Interviewer: The target is a type III secretion protein from Paracoccus, with this sequence: MMTSAVPADQTDDLHLLMATAILCGQRGVEAHLLPVFDSWALAYPRDALAGIGRGLYLLGQGDAESAFQTIRHAAENSLTRADQARDVLESLAADLPQYAG

The starting design is a 69-residue minibinder: SKFFGLTFEEAAEIFAEIFDISEERARKFLESLIKKGMEELYEALFEFLAEVKKSGDLEAAKKRKKKLQ

Co-folded model of the target and the binder:
């Protein structure tokens, strides 16, 4: 698979910010990350990544019920990355089956 | 201090390797978090990068994942 010829240095700040927030959020950090996910949802309202990130953050905070609801909503209501949201949901359901339904 | 045993330069090096960007770009991104008033995320990121440096596990996993794709 040919990667982009453009150097990785041209990844825009919003994408780096979002990736950072997702990595930190799923680890249960104390940072207030919802505004980052909200910024993504504002910029890309039909993309599931905000819901994925928000859900993983909520799971890291210990709120599995809200996490599943958030990711399920993203999977059902997004035009892009909906399949990724479904994949995350399925992976979490395997680990936490009591929240799958 | 609150930098979890990492210098700014070390954090930029580790971040650059994880995200496959130049150290210069990583430094600018880290500085931008402060300019945007995102100090809580900045601290959380340093804690994460310090854990990656200490363990090595996440950095290795990300590189292996990239190689498989």

How does it sit on the target?

Designer: It covers a largely hydrophobic helix. Binder Phe19, Phe29, Met38, Leu41 and Leu45 spread over target Leu16, Leu17, Ala19, Thr20, Leu23 and Cys24. At one end, binder Arg25 forms a salt bridge with target Asp13. At the other, target Arg27 lies against binder Phe48 and pairs with binder Glu51, while binder Glu40 hydrogen-bonds to target His32. All structures and outcomes here are computed predictions, so experiments could tell a different story.

Interviewer: What does Glu51Leu do?

Designer: It scores below the starting design, which remains the current lead. Position 51, in the binder's third helix, loses its salt bridge to target Arg27, and the leucine only grazes that arginine. It seems to give up a charge pair for little in return.

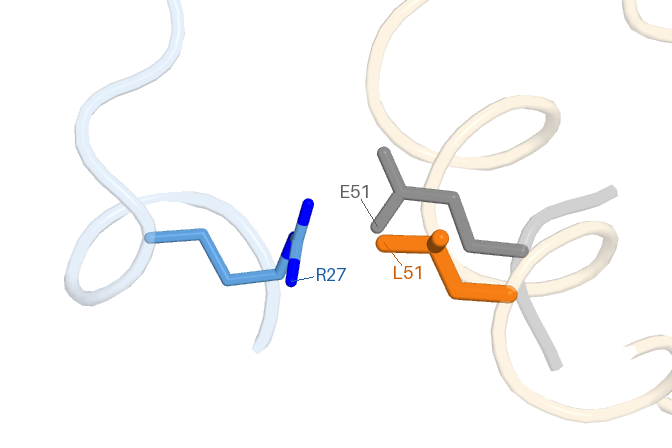
Glu51Leu beside target Arg27, with the old side chain in gray, the new one in orange and the target in blue. These views use one predicted model apiece and draw its polar contacts as dashes; the text counts only contacts that most of the models share.

Interviewer: And Glu47Lys, on the same helix?

Designer: That variant scores about level with the current lead and is not kept. Neither side chain makes a lasting contact with the target, which may be why reversing the charge matters so little.

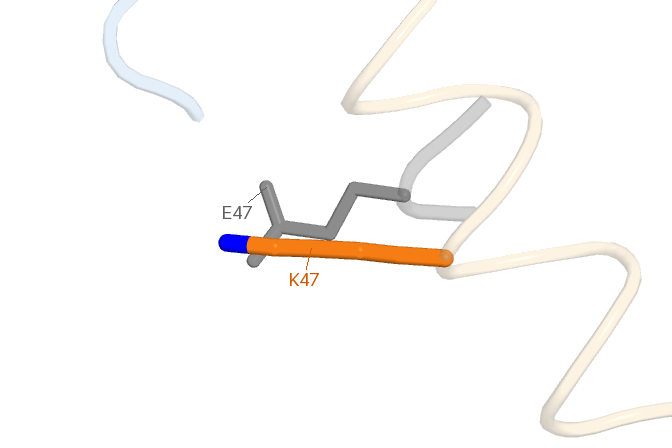
Glu47Lys, with no target residue near enough to be drawn.

Interviewer: What about Phe15His, in the first helix?

Designer: It is inferior by the score. The phenylalanine only brushes target Thr20, whereas the histidine hydrogen-bonds to it and rests against target Leu16. Binder Phe19 also reaches Thr20, and binder Lys65 meets target Leu23, though binder Leu41 leaves Thr20. These contacts don't readily explain the decline.

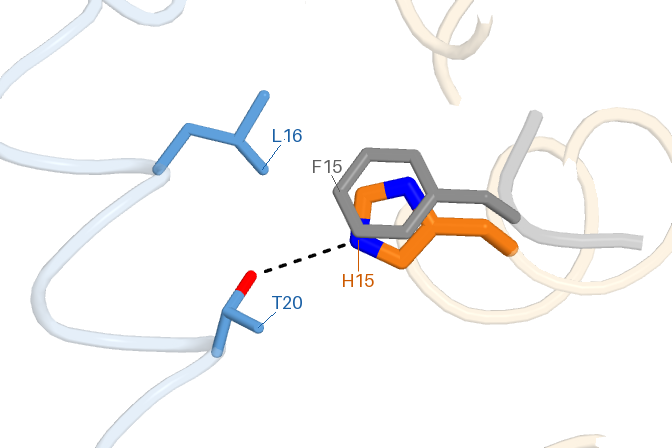
Phe15His with target Leu16 and Thr20.

Interviewer: What happens with Phe15His, Glu47Lys and Glu51Leu together?

Designer: The combination scores above the starting design and becomes the current lead. The binder shifts its position. His15 again engages target Leu16 and Thr20, but now Lys47 lies against target Val29 and hydrogen-bonds to the backbone of target Glu30, while Leu51 settles against target Arg27. Binder Leu41 gains target Leu17 and Ala21, and binder Glu40 gives up its hydrogen bonding to target His32.

None of these edits helps alone, so they appear to depend on one another. Arginine has a hydrocarbon stalk beneath its charged tip, and the shift may let leucine make use of it.

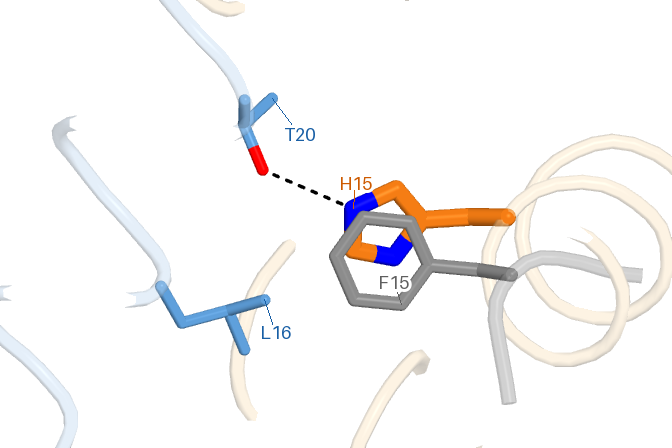
Phe15His within the combined variant, with target Leu16 and Thr20.

Interviewer: From there, how do His15Leu, Arg25Lys and Phe29Leu fare?

Designer: They score far below the current lead, with no dependable placement on the target. In the lead, second-helix residue Phe29 covers target Leu16, Leu17 and Thr20, and Arg25 pairs with target Asp13. Leucine offers less surface than phenylalanine and cannot reproduce the hydrogen bond of binder His15, while lysine keeps the charge with different geometry. Any of these could contribute.

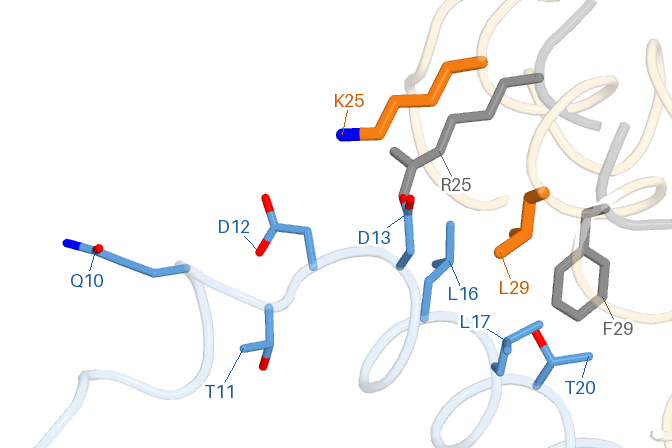
Phe29Leu and Arg25Lys among target residues including Asp13, Leu16, Leu17 and Thr20.

Interviewer: And Phe19Leu by itself?

Designer: By the score it is far inferior, and the binder's position becomes uncertain. Phe19, in the first helix, spans target Leu16, Ala19, Thr20 and Leu23. Since leucine is also hydrophobic, the likely lesson is that this patch needs the size and flat shape of the ring.

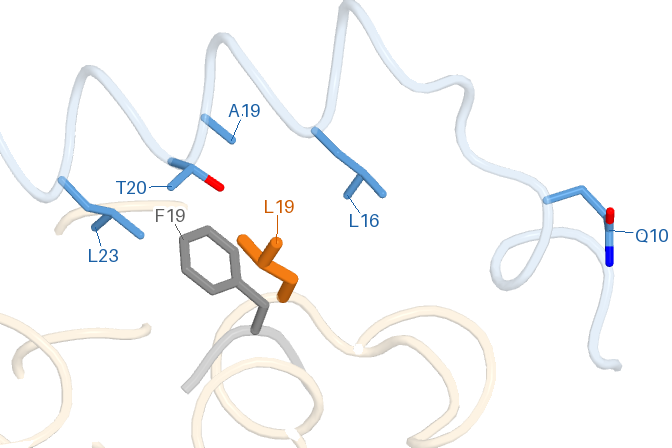
Phe19Leu with target Gln10, Leu16, Ala19, Thr20 and Leu23.

Interviewer: What comes of Ala44Ile, Phe48Leu and Arg64Asp?

Designer: That variant falls far below the current lead in score and yields no trustworthy arrangement. In the lead's third helix, Phe48 covers target Leu23, Cys24 and Arg27, and Ala44 sits close to target Cys24 and Val29. Arg64, in the fourth helix, skims target Leu23 and Arg27. Losing the ring, crowding position 44 and reversing a charge are all plausible causes, but they can't be separated.

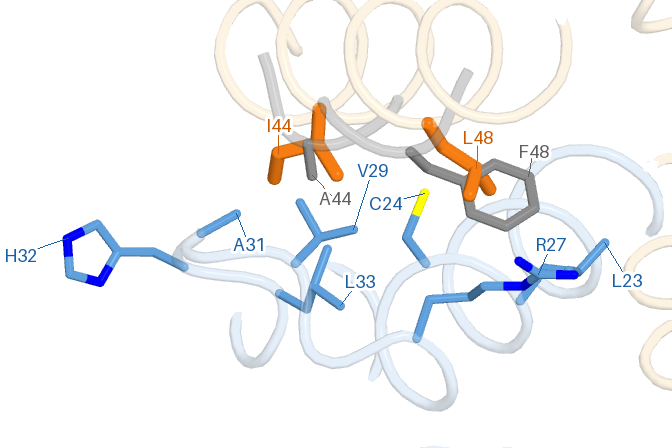
Phe48Leu and Ala44Ile near target residues including Leu23, Cys24, Arg27 and Val29.

Interviewer: How about Lys65Arg, in the fourth helix?

Designer: It is superior by the score and is carried forward. The lysine has no stable partner in the lead, whereas arginine lies against target Leu23. The charge is unchanged, so the longer reach and broader tip may be what helps.

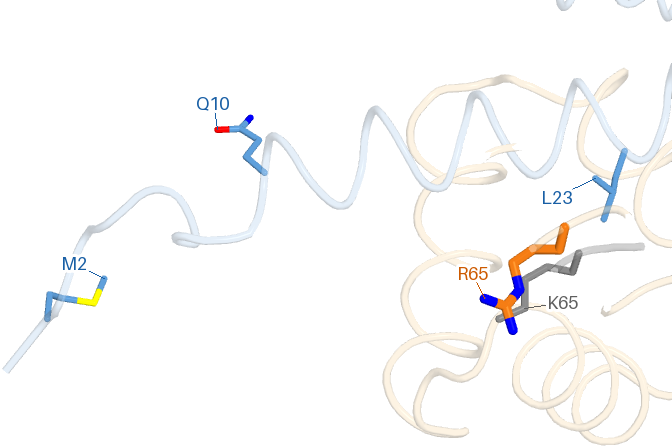
Lys65Arg with target Met2, Gln10 and Leu23.

Interviewer: What about His15Leu, Arg25Glu and Phe29Leu?

Designer: This set scores far below the current lead, and no reliable complex emerges. It again removes the histidine that bonds to target Thr20 and the ring over target Leu16 and Leu17. It also puts a negative charge where Arg25 pairs with target Asp13. Repulsion is plausible, though the similar variant with lysine there also does badly.

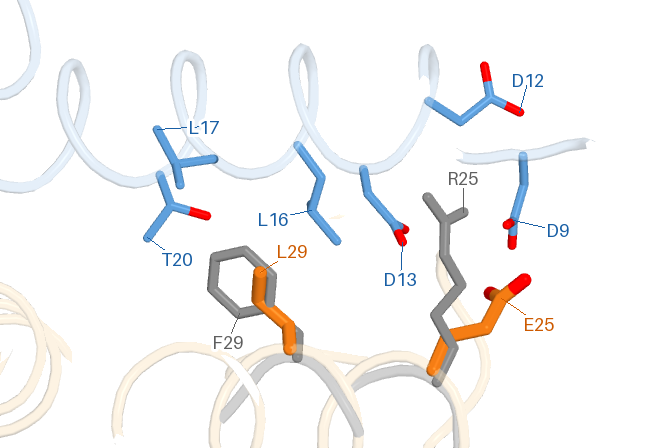
Phe29Leu and Arg25Glu, overlaid on the earlier design's pose, near target Asp13, Leu16, Leu17 and Thr20.

Interviewer: How does the variant with Phe48Tyr, Leu51Gln and Ala61Ser do?

Designer: It is far inferior by the score, although the contacts change little. Tyr48 keeps target Leu23, Cys24 and Arg27. Gln51 still touches Arg27 and adds a hydrogen bond, and fourth-helix Ser61 grazes Leu23 as alanine does. All these edits add polarity, which can be costly to bury, but the contacts don't account for so large a drop.

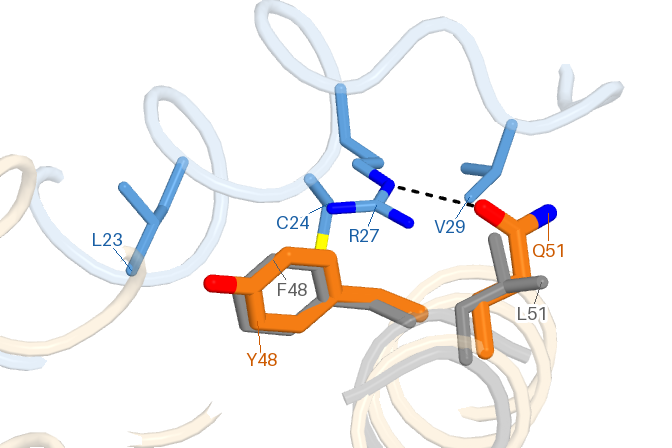
Phe48Tyr and Leu51Gln with target Leu23, Cys24, Arg27 and Val29.

Interviewer: And Met38Arg, Leu41Ile and Phe48Ile?

Designer: The score puts them far below the current lead, with the binding geometry unresolved. In the lead, loop residue Met38 touches target Leu17, Leu41 meets target Ala21, and Phe48 covers target Leu23, Cys24 and Arg27. A charge beside leucine, or isoleucine's branching near the backbone, could spoil these fits, but no edit is isolated.

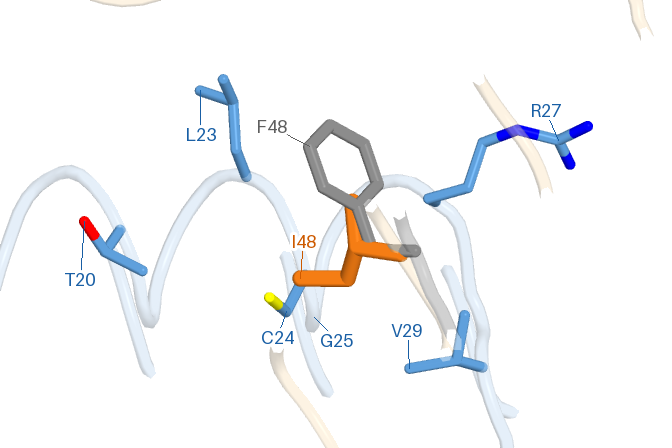
Phe48Ile, overlaid on the earlier design's pose, near target Thr20, Leu23, Cys24 and Arg27.

Interviewer: What does Phe19Arg do?

Designer: It scores far below the current lead, and the binder can't be placed with confidence. A flexible, charged side chain replaces the ring over target Leu16, Ala19, Thr20 and Leu23. As with leucine, the result suggests that this spot wants a broad aromatic surface.

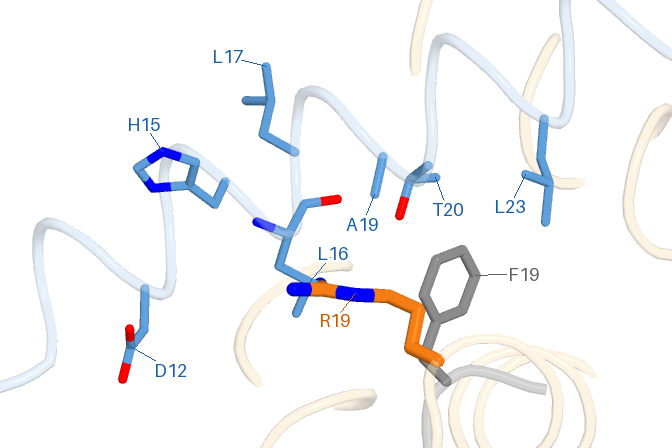
Phe19Arg, overlaid on the earlier design's pose, near target Leu16, Ala19, Thr20 and Leu23.

Interviewer: And Ile21Val, Arg65Val and Leu68Arg?

Designer: Together they are far inferior by the score. The binder shifts, and each edited position loses its hold: loop residue 21 on target Leu16, residue 65 on target Leu23, and fourth-helix residue 68 on target Ala19, Ile22 and Leu23. The valines may be too short, and arginine seems ill suited to that nonpolar patch.

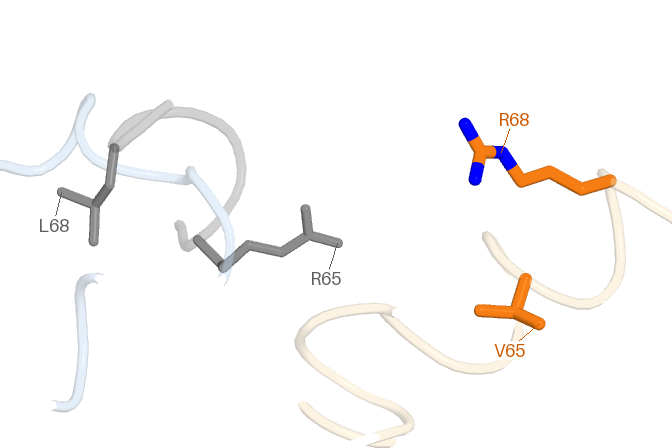
Leu68Arg and Arg65Val, with the old binder overlaid on the new pose and no target residue near enough to be drawn.

Interviewer: How do Lys35Ser, Phe48Tyr and Ala60Glu fare?

Designer: They score above the current lead, and all are carried forward. Tyr48 keeps the same target partners as phenylalanine, while positions 35 and 60, in the second and fourth helices, make no persistent contact before or after. Elsewhere, binder Arg25 gains a hydrogen bond to the backbone of target Gln10 and touches target Thr11. Binder Lys67 bonds through its backbone to target Gln84, and binder Arg65 eases off target Leu23. The new contacts may explain the gain, but no single edit can be credited.

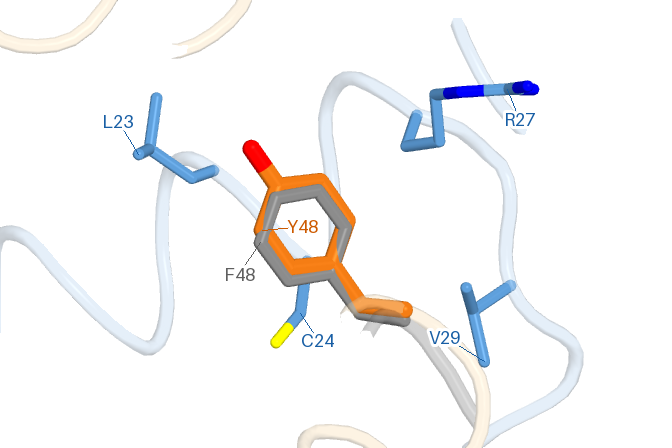
Phe48Tyr with target Leu23, Cys24, Arg27 and Val29.

Interviewer: What about Tyr48Phe, Leu51Glu and Arg65Lys?

Designer: Restoring those starting residues scores far below the current lead. Glu51 regains its salt bridge to target Arg27 and Lys65 meets target Leu23, but Phe48 lacks the contact with target Cys24. Binder Arg25 loses its new contacts with target Gln10 and Thr11, bonding to the backbone of target Asp12, and binder Leu41 leaves target Leu17. Recovering a salt bridge evidently doesn't guarantee a better interface.

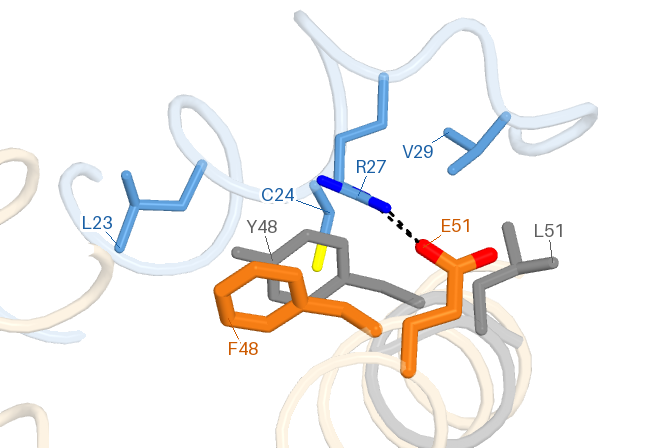
Tyr48Phe and Leu51Glu with target Leu23, Cys24, Arg27 and Val29.

Interviewer: And Leu45Phe, Tyr48Glu and Arg65Tyr?

Designer: That variant is inferior by the score. Third-helix Phe45 adds target Leu17 and Ala21 to leucine's partners, Glu48 adds a salt bridge to target Arg27, and Tyr65 reaches target Ala19. However, binder Phe19 loses target Leu23, and binder Arg25 loses contacts with target Gln10 and Thr11. The local gains may come at the expense of the wider fit.

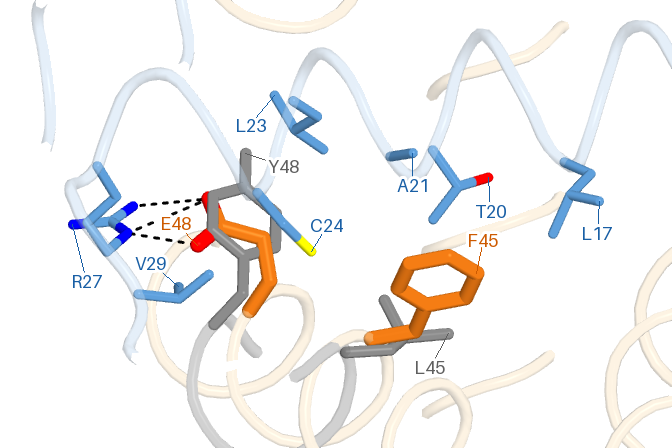
Tyr48Glu and Leu45Phe near target residues including Leu17, Thr20, Ala21, Cys24 and Arg27.

Interviewer: Which design is best overall?

Designer: The one carrying Phe15His, Lys35Ser, Glu47Lys, Phe48Tyr, Glu51Leu, Ala60Glu and Lys65Arg. It scores far above the start, and its interface is predicted with confidence. Its sequence is: SKFFGLTFEEAAEIHAEIFDISEERARKFLESLISKGMEELYEALFKYLALVKKSGDLEEAKKRRKKLQ

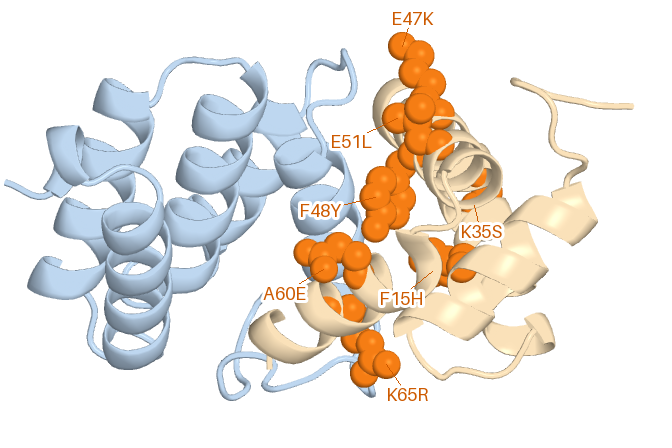
The whole final complex, with the target pale blue, the binder pale orange and side chains that differ from the start as orange spheres.

Interviewer: So what does this target want from a binder?

Designer: The predictions favor hydrophobic cover along the target helix from Leu16 to Cys24. The clearest case is binder Phe19, where neither leucine nor arginine serves. Combined edits also point, less directly, to binder Phe29, an aromatic ring at 48, and nonpolar side chains at 21, 38, 41 and 68.

Around that core, they favor binder Arg25 facing target Asp13, and arginine over lysine at binder position 65. Binder His15, Lys47 and Leu51 help as a set, engaging target Thr20, the Glu30 backbone and Arg27 respectively. That arginine still finds a charged partner in binder Asp57.

The predictions argue against shrinking the aromatic side chains at binder positions 19, 29 and 48, replacing the nonpolar core with charged residues, or adding a polar bond at the cost of the surrounding fit.